The target is antibiotic biosynthesis monooxygenase from the Terrabacteria group.

Target sequence, possibly a single domain: MRDCEVPPYPILEAVMLQIKPGTASAFEAAFRQASPIIASMRGYGGHDLHRCLEIPGKYLLLVRWETLEDRAIASY

Starting binder: QSSLLGGGLVIFILFIEDEESIRELARRLKEARDKNVLLIILAESEEDEEEAEKEVEKQAKKRKGKPVFTIIIRLN

This is the structural model for those sequences.
Amino acid sequence: MRDCEVPPYPILEAVMLQIKPGTASAFEAAFRQASPIIASMRGYGGHDLHRCLEIPGKYLLLVRWETLEDRAIASY
Amino acid sequence: QSSLLGGGLVIFILFIEDEESIRELARRLKEARDKNVLLIILAESEEDEEEAEKEVEKQAKKRKGKPVFTIIIRLN
Repeated sequence: MRDCEVPPYPILEAVMLQIKPGTASAFEAAFRQASPIIASMRGYGGHDLHRCLEIPGKYLLLVRWETLEDRAIASY
Repeated sequence: QSSLLGGGLVIFILFIEDEESIRELARRLKEARDKNVLLIILAESEEDEEEAEKEVEKQAKKRKGKPVFTIIIRLN
């Protein structure tokens, strides 16, 4: 019997976002509403949004995927 | 709606403050008509919010079942 279970989510997508200064709180609120939509995509393995303490409006979005083809394409 | 969406995801983060930004929104939605779209809008005013909603509805009618998930936060 194989002892392997579900494969991990090996693809880590890193997206740098620069949001207009002064709008960070509104962006964060919008992103909280967006999280379930991101989580509904095929191959989704979790995400984290990190705020840069030194640069206003700068964020790092990390998303885990099963395959490279599953990753989202983000732009602004 | 299924619990898992296929076909990829495009995430647009747009600041809407004038007619030019509304035209950019339209262009982005047309370019991504064959993808699931997560649209995060930061709208400068009530008028901008209303214009963005109208444009999203207009473009959504032209899409073949690919949803536009729209989150609008008003800045002012």

All structures and binding outcomes here come from prediction, not measurement.

## Variant 1: Leu4

This variant has phenylalanine in place of the binder's Leu4, and the prediction is essentially unchanged binding. The loop leucine only grazes target Ser40 and the ring finds no lasting partner, so the extra bulk appears to go unused. The starting design remains the incumbent.

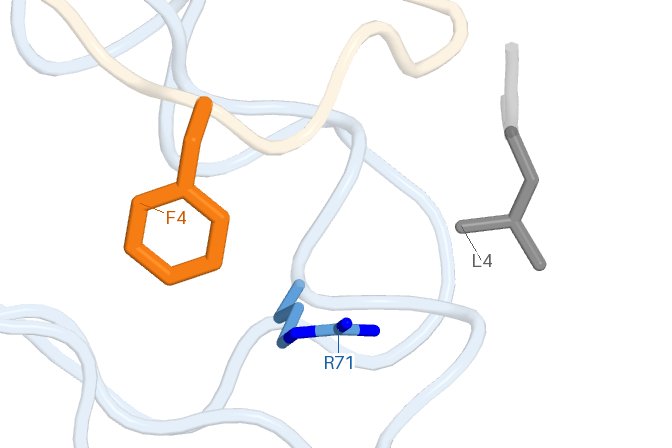
Phenylalanine (orange) in place of Leu4 (gray) with target Arg71 (blue), the old binder overlaid on the new pose. Each close-up shows one of several predicted models, with close polar atoms joined by dashes; the text follows the consensus of the predictions, so the two can differ.

## Variant 2: Leu9

Between the incumbent and a variant with glutamate in place of Leu9, the better predicted binder is the incumbent, by far. Leu9, in the binder's first strand, rests against target Met41 and Ala72 and forms a backbone hydrogen bond with target Ile73. The variant cannot be placed reliably on the target, plausibly because burying a charge among nonpolar residues is costly.

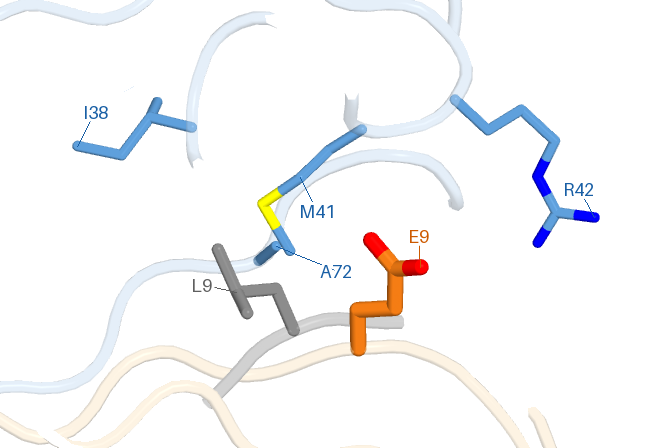
Glutamate in place of Leu9, with target Ile38, Met41, Arg42 and Ala72.

## Variant 3: Ile73

With methionine in place of its own Ile73, the binder likely ranks above the incumbent. This third-strand isoleucine lies against Ala26 and Ala30 of a target helix, whereas methionine keeps only Ala30. A flexible side chain may settle better over small alanines, but the contacts alone do not explain the gain. Met73 is carried forward.

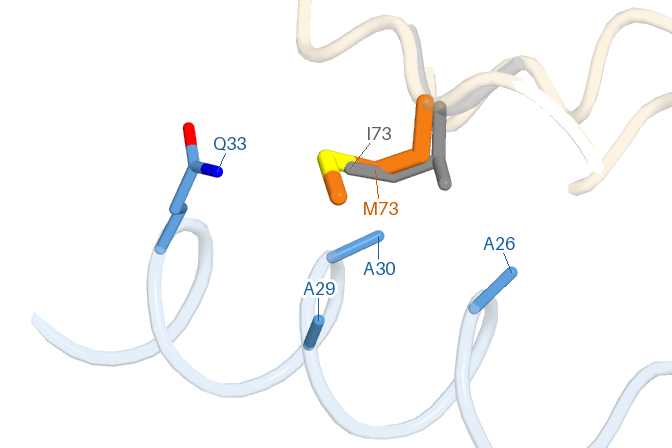
Methionine in place of binder Ile73, with target Ala26, Ala29, Ala30 and Gln33.

## Variant 4: Leu4

Alanine in place of Leu4 is expected to leave binding as is. Leucine skims target Ser40 and Met41, while alanine sits against target Arg42. Binder Met73 also picks up target Ala26 and Ala29. These additions bring no evident benefit, and the incumbent stays.

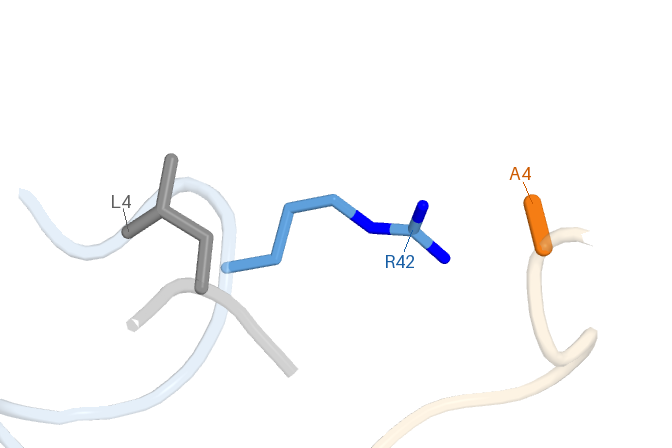
Alanine in place of Leu4 with target Arg42, the old binder overlaid on the new pose.

## Variant 5: Leu9

Next is tyrosine in place of Leu9, and the prediction is sharply reduced binding. Tyrosine keeps target Met41 and the backbone bond to target Ile73 but loses Ala72. New contacts from binder Val10, Ile11 and Met73 do not compensate. The large ring and its hydroxyl probably fit this site poorly.

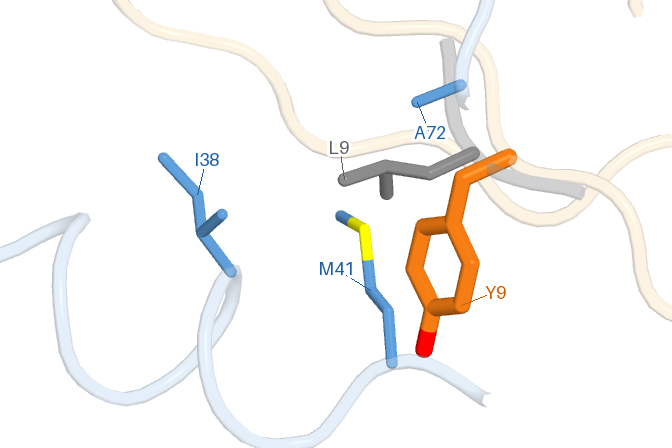
Tyrosine in place of Leu9, with target Ile38, Met41 and Ala72.

## Variant 6: Leu38

Of the incumbent and a variant with phenylalanine in place of Leu38, prediction strongly favors the incumbent. From the binder's second strand, Leu38 nestles against Ala34, Ile37 and Ile38 on the target's helical surface. Phenylalanine yields no trustworthy complex. Since both side chains are hydrophobic, size or shape is the likely problem.

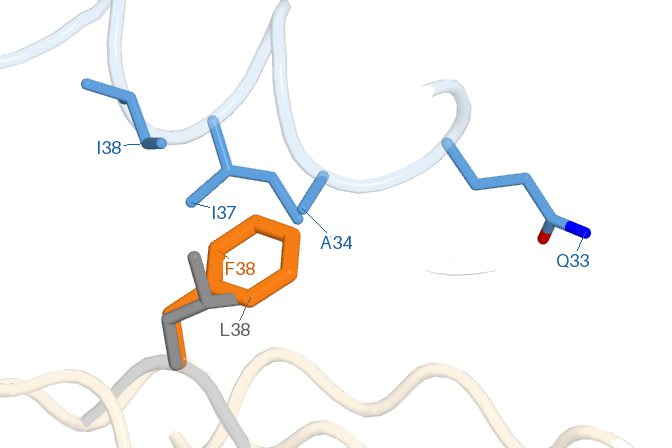
Phenylalanine in place of Leu38, overlaid on the earlier pose, with target Gln33, Ala34, Ile37 and Ile38.

## Variant 7: Leu5 and Ile13

With glutamine in place of Leu5 and leucine in place of Ile13, the binder likely ranks below the incumbent. Leu5 holds its loop to the target through backbone hydrogen bonds with Ser40 and Arg42 and contact with Met41, and glutamine keeps none of these. In the first strand, Leu13 trades target Leu17 for Phe27 while retaining Tyr76 and the backbone bond to Ser75. Either substitution could contribute to the loss.

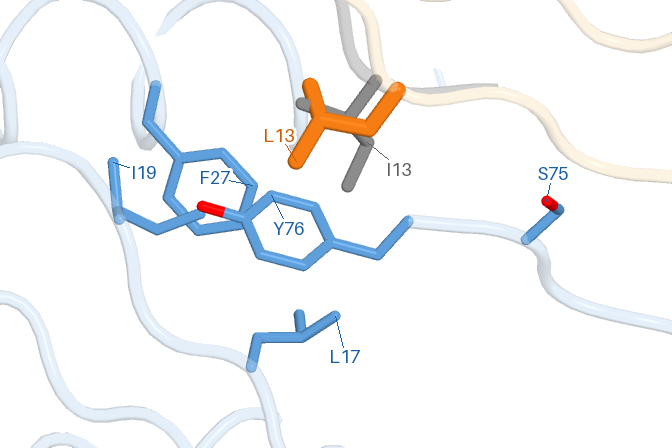
Leucine in place of Ile13, with target Leu17, Ile19, Phe27, Ser75 and Tyr76.

## Variant 8: Leu9

Isoleucine in place of Leu9 is expected to weaken binding. It preserves the contacts with target Met41 and Ala72 and the backbone bond to target Ile73, and binder Met73 even gains target Ala26 and Ala29. The contacts therefore do not account for the drop. Branching closer to the backbone may make for a less comfortable fit.

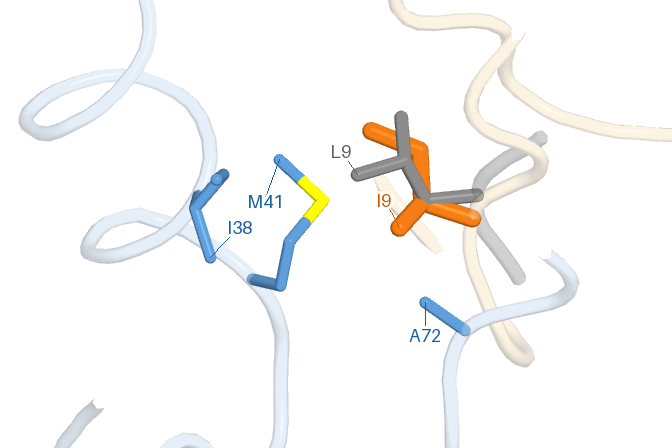
Isoleucine in place of Leu9, with target Ile38, Met41 and Ala72.

## Variant 9: Leu4 and Leu9

This variant combines glutamate in place of Leu4 with methionine in place of Leu9, and the prediction is reduced binding. Position 4 loses its faint touch on target Ser40 and Met41. Met9 keeps target Met41 and the backbone bond but exchanges Ala72 for Ile37. Position 9 is the likelier cause, given the earlier tolerance at position 4, though neither substitution is tested alone.

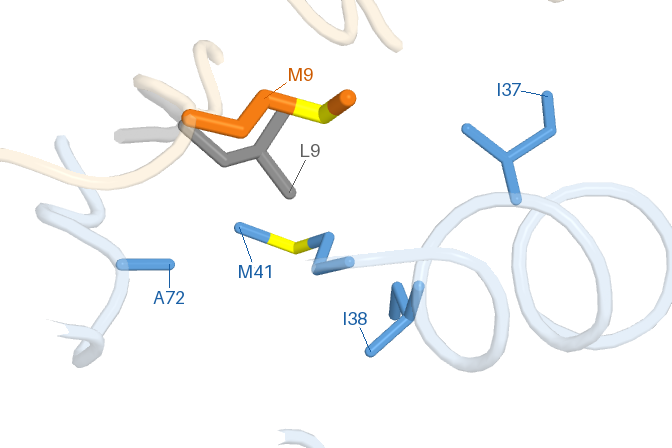
Methionine in place of Leu9, with target Ile37, Ile38, Met41 and Ala72.

## Variant 10: Ile71

Between the incumbent and a variant with tryptophan in place of Ile71, the incumbent is predicted to bind far better. Ile71, in the third strand, covers Ala30, Gln33 and Ala34 of the target helix. With tryptophan, no dependable binding arrangement emerges. The alanines presumably let the helix approach too closely to leave room for an indole ring.

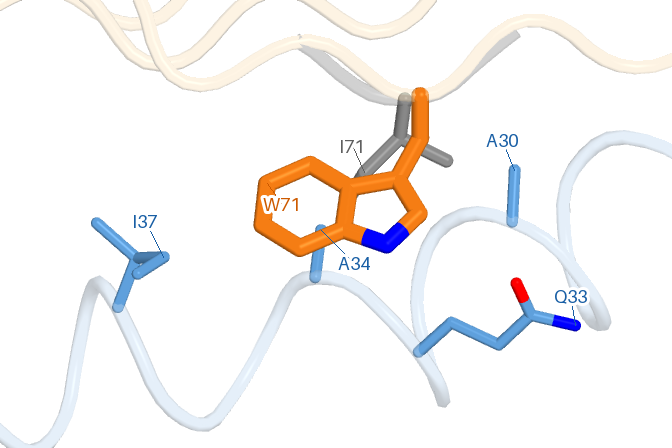
Tryptophan in place of Ile71, with target Ala30, Gln33, Ala34 and Ile37.

## Variant 11: Phe12

With leucine in place of Phe12, the binder likely ranks alongside the incumbent. The first-strand phenylalanine leans on target Ser75, which leucine hardly reaches. This contact between a ring and a small polar residue seems to matter little. The incumbent keeps Phe12.

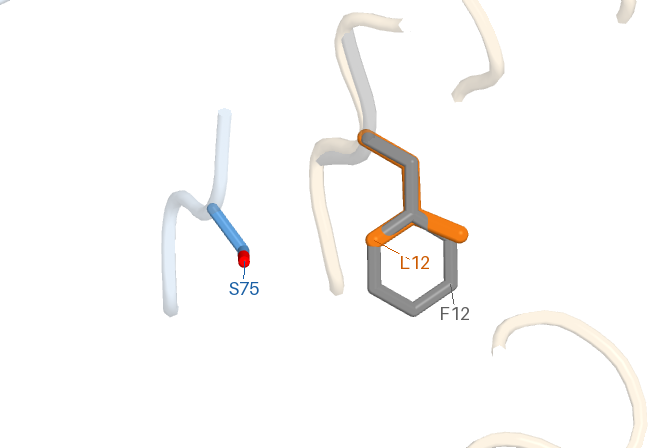
Leucine in place of Phe12, with target Ser75.

## Variant 12: Leu5

Valine in place of Leu5 is expected to weaken binding. Contact with target Met41 disappears along with the backbone bonds to Ser40 and Arg42, although binder Met73 gains target Ala29. Together with the contacts lost by glutamine, this suggests that both leucine's reach and its nonpolar character help position the loop backbone.

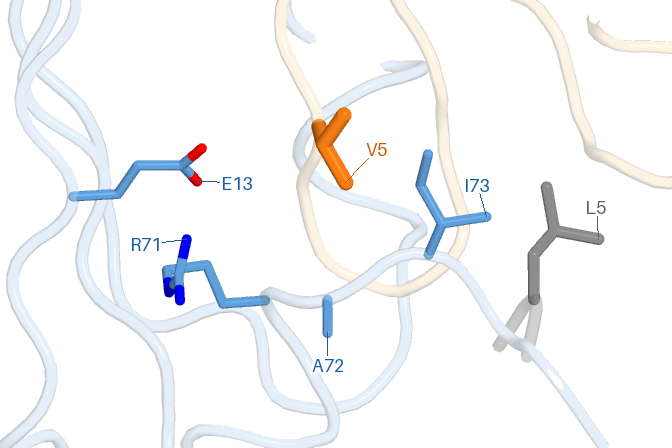
Valine in place of Leu5 with target Glu13, Arg71, Ala72 and Ile73, the old binder overlaid on the new pose.

## Variant 13: Ile40

For glutamine in place of Ile40, the prediction is greatly reduced binding. This second-strand isoleucine meets target Ala34, and the variant's position on the target becomes uncertain. An amide here would probably be buried without hydrogen-bond partners, and it might also unsettle the binder's own sheet.

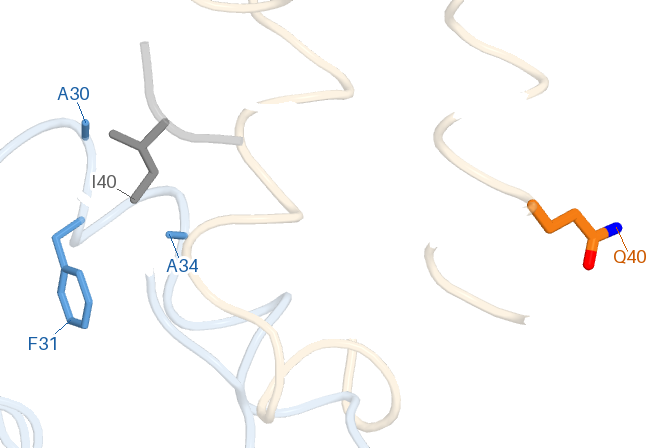
Glutamine in place of Ile40, overlaid on the earlier pose, with target Ala30, Phe31 and Ala34.

## Variant 14: Arg28

Of the incumbent and a variant with glutamine in place of Arg28, the better predicted binder is the incumbent. Arg28 extends from the binder's first helix to hydrogen-bond with target Ser75, which the shorter glutamine only brushes. Losing that bond seems to outweigh new contacts from binder Ile71 to target Ile37 and from binder Met73 to target Ala26 and Ala29.

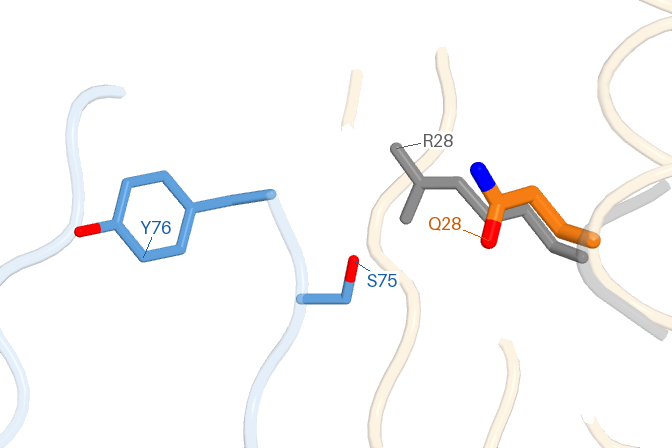
Glutamine in place of Arg28, with target Ser75 and Tyr76.

## Variant 15: Leu9 and Ile40

With glutamine in place of Leu9 and threonine in place of Ile40, the binder likely ranks far below the incumbent. Leu9 normally meets target Met41 and Ala72, and Ile40 meets target Ala34, but the variant has no reliably modelled complex. Both substitutions bring polar groups to nonpolar sites, a plausible cause, though their effects cannot be separated.

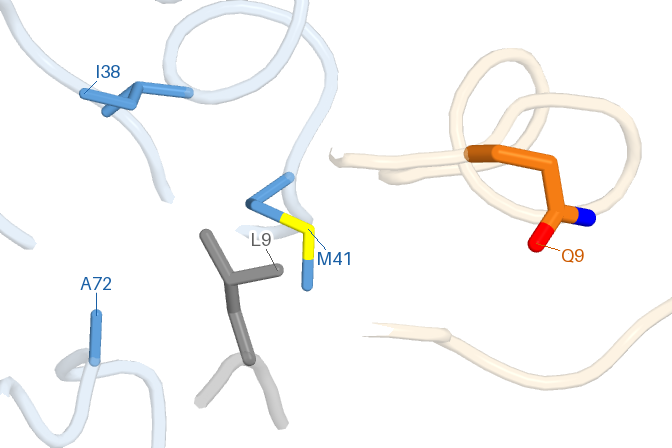
Glutamine in place of Leu9, overlaid on the earlier pose, with target Ile38, Met41 and Ala72.

## Variant 16: Leu75

Valine in place of Leu75 is expected to improve binding. In the loop after the third strand, leucine contacts target Thr23, while valine contacts both Thr23 and Ala26. Binder Met73 gains target Ala29, and binder Phe15 loses target Ile19. The smaller side chain may let this end of the binder sit closer to the helix. This variant becomes the incumbent.

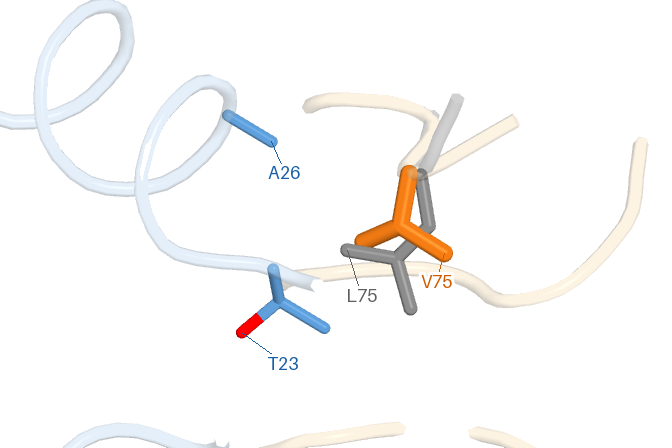
Valine in place of Leu75, with target Thr23 and Ala26.

## Variant 17: Leu4 and Val10

This variant has glutamine in place of Leu4 and arginine in place of Val10, and the prediction is enhanced binding. The incumbent's Leu4 rests on target Ser40 and Arg42, whereas glutamine only grazes Ser40. In the first strand, arginine lies against target Ile73, which valine scarcely reaches, and binder Phe12 loses target Ser75. Arginine's long aliphatic stem may supply useful packing, but the gain can only be credited to the pair. Both substitutions are kept.

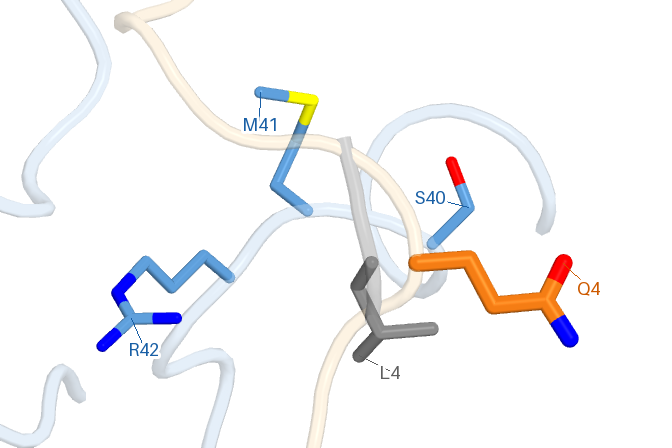
Glutamine in place of Leu4, with target Ser40, Met41 and Arg42.

## What the target wants

The best design is variant 17, which carries Gln4, Arg10, Met73 and Val75. Its interface is confidently modelled, and it is predicted to bind far better than the starting binder.

Final binder: QSSQLGGGLRIFILFIEDEESIRELARRLKEARDKNVLLIILAESEEDEEEAEKEVEKQAKKRKGKPVFTIIMRVN

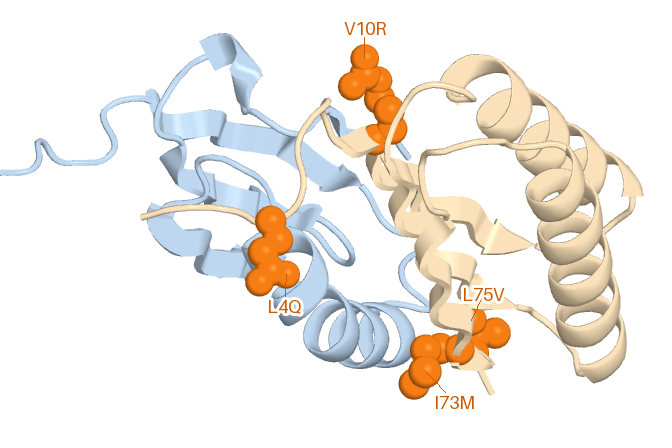
The final complex, with the target pale blue, the binder pale orange and side chains that differ from the start as orange spheres.

The predictions favor a binder whose first strand pairs with the target backbone at Ile73 and Ser75, through Leu9, Ile11 and Ile13. Leucine outperforms every alternative tried at position 9, even isoleucine. They also favor keeping Leu5 to anchor the loop at target Ser40 to Arg42, and Arg28 to hydrogen-bond with target Ser75.

Against the target's helical surface, the predictions prefer medium-sized aliphatic side chains at Leu38, Ile40 and Ile71, with flexible methionine at 73 and compact valine at 75. Binder positions 4 and 12 tolerate the single substitutions tried, and Arg10 is favored in combination with Gln4. The changes predicted to cost most, and so the ones to avoid, are aromatic rings at binder positions 9, 38 and 71, a negative charge at 9, and a polar side chain at 40.